Mutational analysis of a minibinder against a DUF3617 family protein

The target is a DUF3617 family protein from Hyphomicrobiales, possibly a single domain of it, with the sequence: MMRRPLALLVLMAAPTLAQAAGGPLDGNYGNKEGCIYARTGDSSGADDFFLLTKEALTTSVAACEIKKIGKTHGDTTDVTFSCQAEGEDSGGDIAGKVIRTGKDAVKVTMGDGSSYGPYKRCK

The starting design is a 67-residue minibinder with the sequence: QSEKERLRKELASNQAKFAKFLAFVAKKAAAKGIGGMDLVEGMSSADRHYYHHQERKIQKLQEALAQ

This is the structural model for those sequences.
């Protein structure tokens, strides 16, 4: 009696809590105005604006592309930024760190001396 | 009066900064070979977020001055 072996393709990537315990770029982070913009695409135009996504860090005065997301060690993730502020670019890449400072909060430091946060994860 | 003078100064400052930003974006678009008038489509995510936020800020200042 011959039974066909059924080749089950295991399509399941193991859904682990590692993504839930992953680095700070597992969601969007910002103040109230930044998180509203992330949800709706609309801005109030308020001076107090901050939004961090895995592609960008944006404030009322600066726009930074995230060029590379590097290693995470402890609460800190290395990130490479390329920024402009008020139409003047950084002239190259800036090394930075995204630092988990609470359950759902991060701050950002950059090698040019800039510092942002802490900010909460957007809902 | 002095509120309108403050708003005029704030508007002029933001318009100047926005003009510098748009020139920067246009320079980046030209370096990529993007032609035409679709600067927003040629922007990075960061540039688009900043553009929309700054555009709205300027609009609100203009509205406040027009009453």

The target site comprises a strand surface bearing F49, T58, A62 to E65 and Q84, together with Y37 from a helix and several loops. These loops supply S43 to D47, S60 and V61, and the acidic E86, E88 and D89. The binder's second helix covers most of the site, while its first meets the target between Q84 and D89.

Every structure and binding outcome described here is computed rather than measured. Each design adds mutations to the current lead, initially the starting design, and they are carried forward only if that design takes the lead.

1. The first design combines H49Y and Y50Q in the second helix, where H49 rests against target Y37 and T58, and Y50 against target S60, V61 and A63. Should these mutations be adopted, the target is predicted to be held much more weakly. No reliable binding arrangement emerges. Glutamine may be a poor substitute for the broad ring of Y50, although the added bulk at position 49 could also be responsible.

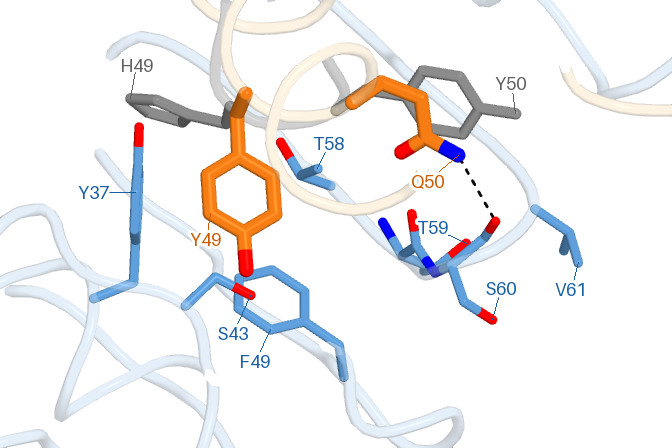
H49Y and Y50Q, with old side chains in gray, new ones in orange, and target residues including Y37, T58, S60 and V61 in blue. Only one of the repeated predictions is pictured each time, with dashes for its possible hydrogen bonds; the discussion ignores those that don't recur across predictions.

2. Y50V replaces the same tyrosine, while R56Q replaces an arginine that lies along target S43 to G45 and hydrogen bonds to the S43 backbone. The predicted effect on binding is a probable impairment. The binder cannot be placed with confidence, and either shortened side chain may fail to reach its former partners.

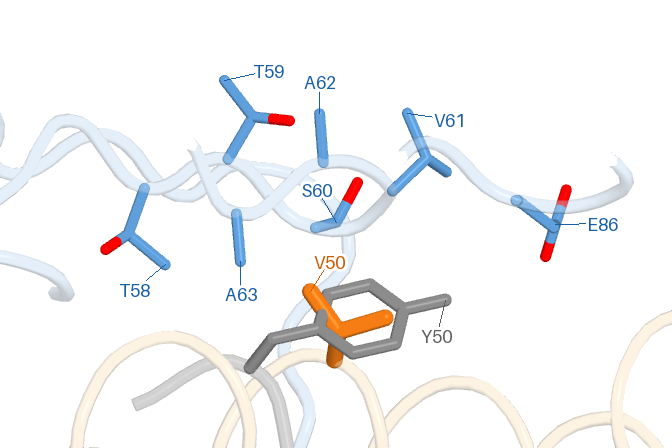
Y50V beside target S60, V61, A63 and E86.

3. D47Q removes a binder charge close to the similarly charged target E65, and Y50R replaces the ring lying on target S60, V61 and A63. Predicted affinity for this variant goes down sharply, and its position on the target is uncertain. Any relief of repulsion appears insufficient, perhaps because a flexible, charged arginine cannot reproduce the tyrosine's fit.

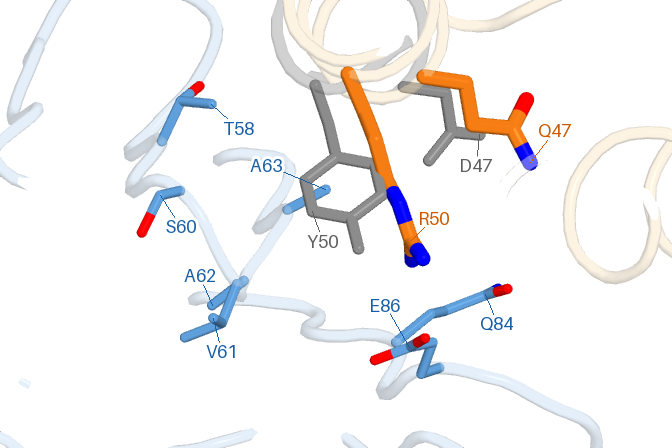
D47Q and Y50R with target S60, V61, A63, Q84 and E86.

4. F24K changes a first-helix residue that contacts target Q84, G87 and D89, and Q62V changes a second-helix residue with no steady target contact. Applied to this binder, the pair is predicted to be detrimental to binding. K24 still meets target Q84 and hydrogen bonds to the E88 backbone, but binder F21 leaves Q84 and binder K60 loses its bond to the target S44 backbone. The new bond probably fails to repay these losses, and the starting design remains the current lead.

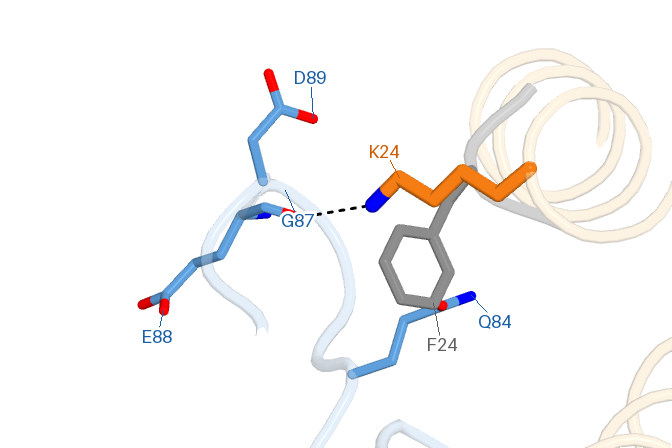
F24K beside target Q84, G87, E88 and D89.

5. F24Y adds a hydroxyl to the same ring. It comes with H53N, at a second-helix histidine that touches target G45, A46, F49 and S60 and hydrogen bonds to S43 and the A46 backbone. Should both be adopted, the target is expected to be held much more tightly, and this design becomes the current lead. Y24 keeps the phenylalanine's contacts. N53 retains the histidine's hydrogen bonds and adds a bond to the target G45 backbone, while binder H52 gains a bond to target Y37. The compact amide plausibly suits the loop's backbone better than a ring does, although neither mutation is tested alone.

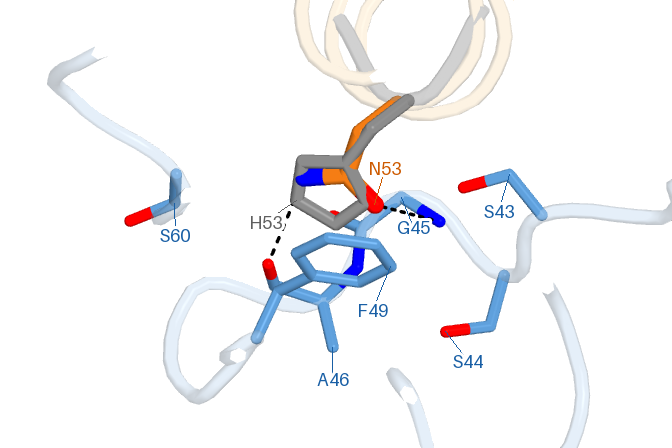
H53N with target S43 to A46, F49 and S60.

6. H49D replaces the histidine on target Y37 and T58, and Q54K replaces a second-helix glutamine that only grazes target S60. The computed effect on binding is a probable improvement, so both mutations join the current lead. D49 keeps the histidine's contacts and hydrogen bonds to target Y37, and K54 forms a salt bridge with target E86. In the first helix, binder K20 engages target G87 and D89 as Y24 leaves them, and F21 leaves target Q84. A carboxylate accepting a bond from tyrosine and an amine facing glutamate could each contribute.

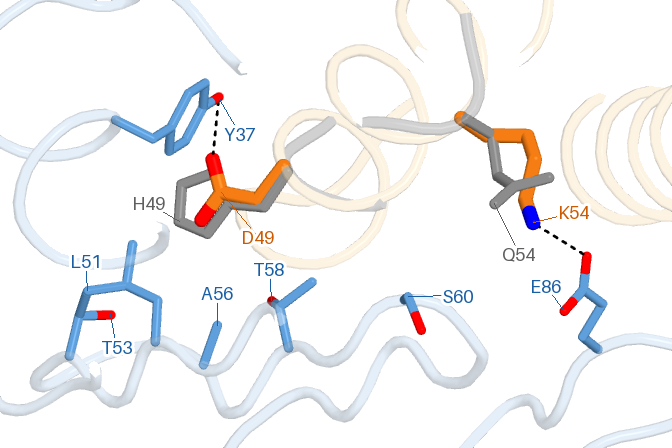
H49D and Q54K with target Y37, T58, S60 and E86.

7. Y24R replaces a tyrosine that now contacts only target Q84, and A29Q alters a first-helix position with no lasting target contact. Predicted affinity for this variant goes up, making it the current lead. R24 also lies against target Q84, Q29 finds no steady partner, and binder K20 loses its contacts with target G87. The contacts do not explain the gain.

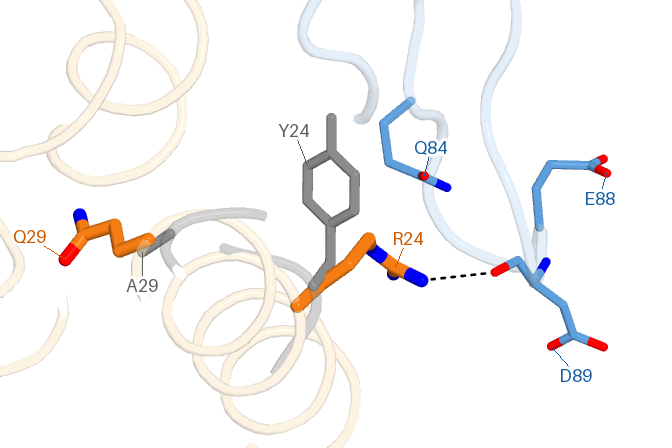
Y24R and A29Q with target Q84, E88 and D89.

8. Y50F removes the hydroxyl from a tyrosine that now also hydrogen bonds to target E86. K60P replaces the lysine bonded to the target S44 backbone. Applied to the current lead, these mutations are predicted to be highly detrimental to binding. F50 stays on the same surface without the hydrogen bond, and P60 makes no steady contact. Binder K17 loses its salt bridge to target E86, and N53 its bond to target G45. Proline may distort the second helix, but its effect cannot be separated from that of the missing hydroxyl.

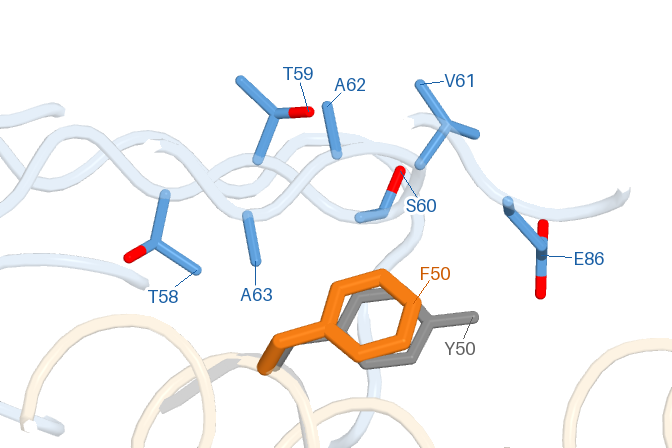
Y50F beside target T58 to A63 and E86.

9. D49H and K54Q restore the starting residues, giving up the aspartate bonded to target Y37 and the lysine paired with target E86. Should this reversal be adopted, the target is predicted to be held more weakly. H49 rests on target Y37 and T58, and Q54 only brushes target S60 and E86. Binder H52 gains a bond to target Y37, while Y50 slips off target A63. The result supports the value of D49 and K54 together without showing which matters more.

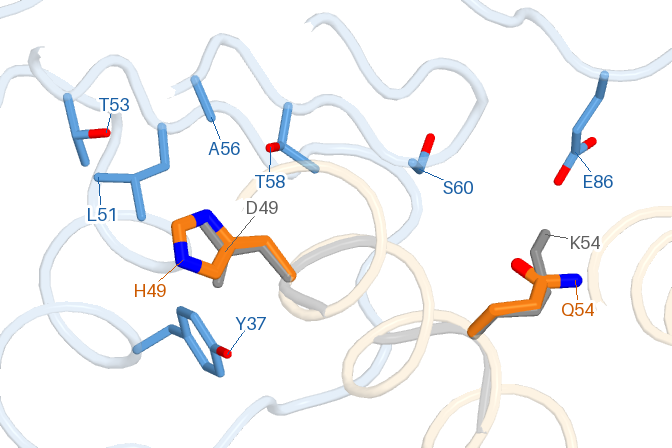
D49H and K54Q with target Y37, T58, S60 and E86.

10. R24K shortens the side chain lying on target Q84, and K60E reverses the charge of the residue bonded to the target S44 backbone. The modelled effect on binding is a probable severe impairment, with no dependable placement of the binder. A glutamate side chain cannot donate a hydrogen bond to a backbone carbonyl and may be repelled by this acidic site, though R24K may share the cost.

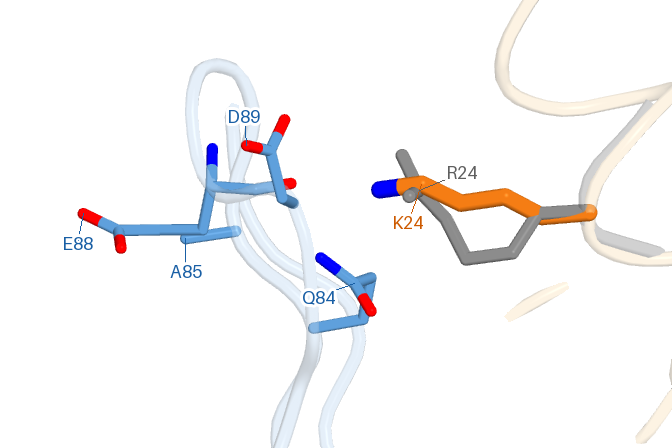
R24K, overlaid on the earlier design's pose, with target Q84, A85, E88 and D89.

11. K28L replaces a first-helix lysine that only skims target E65. A46L enlarges a second-helix alanine nestled against target A63, C64 and E65. Predicted affinity for this variant goes down steeply, and the complex has no well-defined geometry. A likely reason is that leucine is too large for a position where the helix closely approaches the target strand.

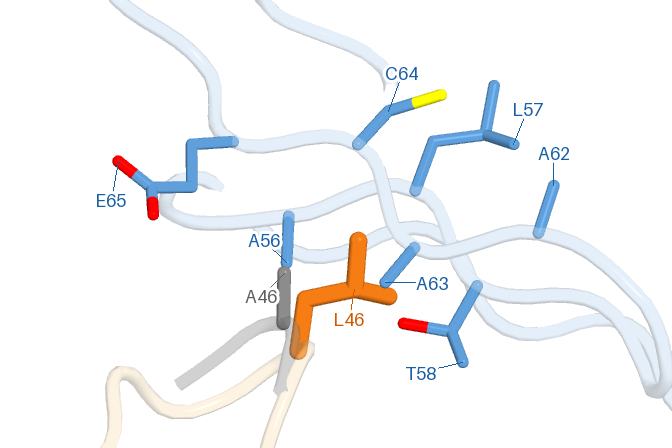
A46L, overlaid on the earlier design's pose, with target T58, A63, C64 and E65.

12. A46L, at the alanine facing target A63 to E65, is now paired with K20R, at the lysine that forms a salt bridge with target D89. Applied to this binder, the combination is predicted to be strongly detrimental to binding. Again no reliable arrangement emerges. Because K20R preserves charge and both leucine designs fare alike, crowding at binder position 46 is the simplest inference.

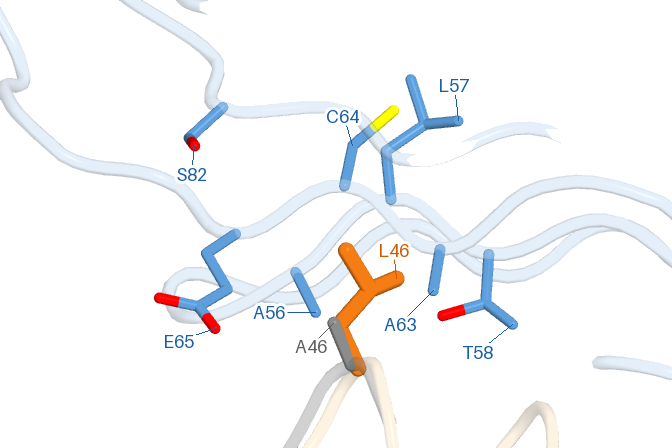
A46L, overlaid on the earlier design's pose, with target A56 to T58, A63 to E65 and S82.

13. Y50F removes the hydroxyl bonded to target E86, and N53F replaces the amide bonded to target S43, G45 and A46. Should they be adopted, the target is expected to be held far more weakly. Both rings touch the target, F53 at F49 and S60, but neither makes those bonds. Binder K17 loses its bridge to target E86, and K60 its bond to target S44. New links from binder R24 to target E88 and from R56 to target D42 apparently cannot offset the lost polar contacts.

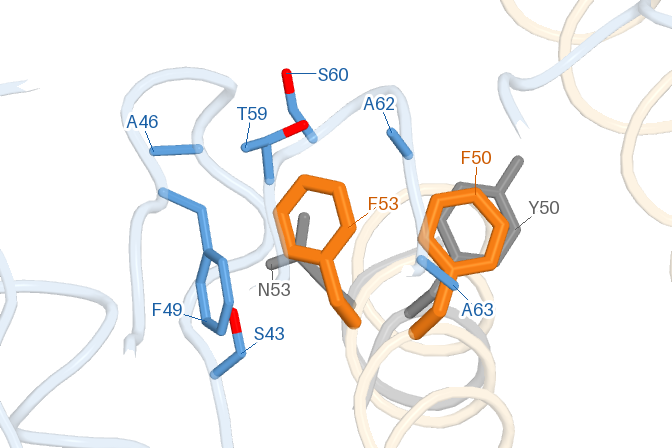
Y50F and N53F with target S43, A46, F49, S60 and A63.

14. R24K changes the arginine on target Q84, and N53H restores histidine in place of the asparagine bonded to target S43, G45 and A46. The predicted effect on binding is a probable large impairment. H53 recovers its original contacts but lacks the bond to target G45. K24 reaches target D89 and the A85 and E88 backbones, while binder K20 loses its bridge to D89 and K60 its bond to target S44. This is consistent with a preference for N53, although K24 also appears in other unfavorable designs.

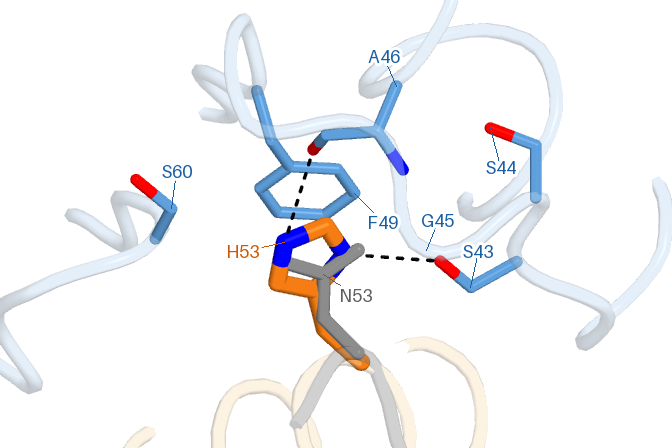
N53H with target S43 to A46, F49 and S60.

15. K54D and K57E reverse the charges of second-helix lysines that form salt bridges with target E86 and D47, respectively. Predicted affinity for this variant goes down greatly, and the binder cannot be positioned with any certainty. Attraction to these acidic residues has probably become repulsion.

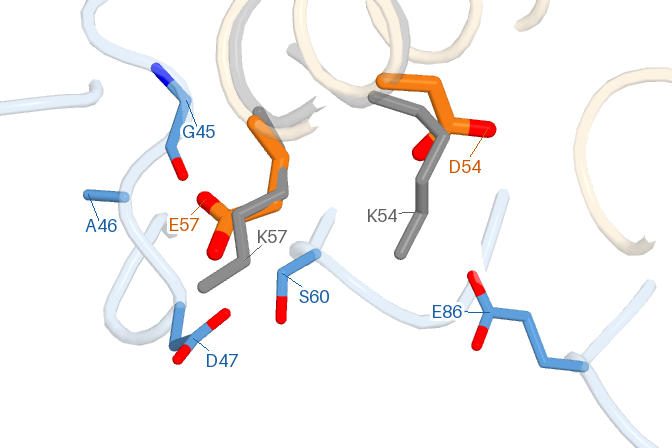
K54D and K57E, overlaid on the earlier design's pose, with target G45, D47, S60 and E86.

16. N53Y replaces the asparagine bonded to target S43, G45 and A46, and K60S shortens the lysine that reaches target S44. Applied to the current lead, the pair is predicted to be very detrimental to binding. Y53 lies against target G45, A46, F49 and S60 and bonds to the A46 and D47 backbones, but not to S43 or G45. The new serine scarcely reaches the loop, and binder Y50 leaves target S60. The bulky ring may disturb the local fit, and the missing lysine may add to the cost.

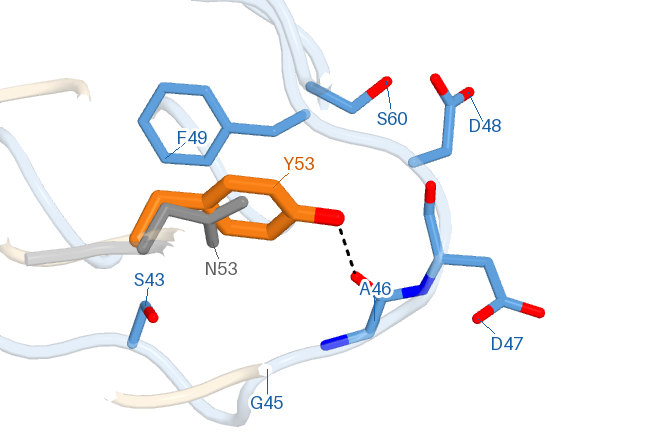
N53Y with target S43, G45 to F49 and S60.

The best design overall is design 7, which differs from the start by F24R, A29Q, H49D, H53N and Q54K. It has a confidently modelled interface and is predicted to bind far better than the starting design. Its sequence is: QSEKERLRKELASNQAKFAKFLARVAKKQAAKGIGGMDLVEGMSSADRDYYHNKERKIQKLQEALAQ

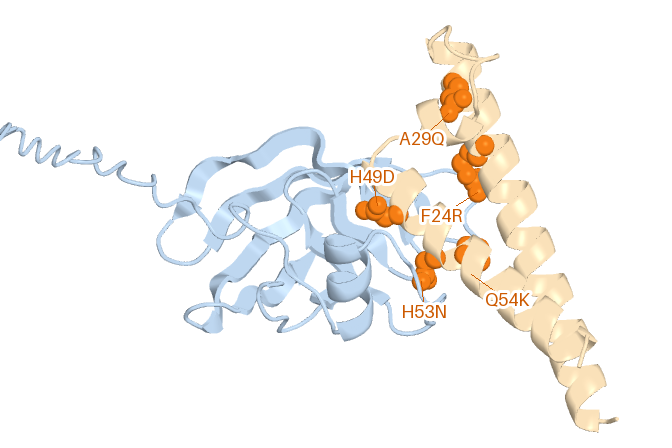
The final complex, with the target in pale blue, the binder in pale orange, and side chains that differ from the start as orange spheres.

Because mutations come in pairs, preferences at individual positions remain inferences. The predictions favor an interface carried by the binder's second helix, with a small alanine at 46 against the target strand and a tyrosine at 50 that covers target S60, V61 and A63 and bonds to E86. They favor a compact asparagine at 53 to hydrogen bond with the target loop from S43 to A46, and aspartate at 49, facing target Y37, together with lysine at 54.

Around this core, the favored design uses lysines at 17 and 54 for target E86, at 20 for target D89, at 57 for target D47 and at 60 for the target S44 backbone. Arginine fares better than lysine at binder position 24, for reasons the contacts leave unclear. The predictions argue against bulk at binder position 46, replacement of Y50, rings at 53, acidic residues at 54 and 57, and loss of K60.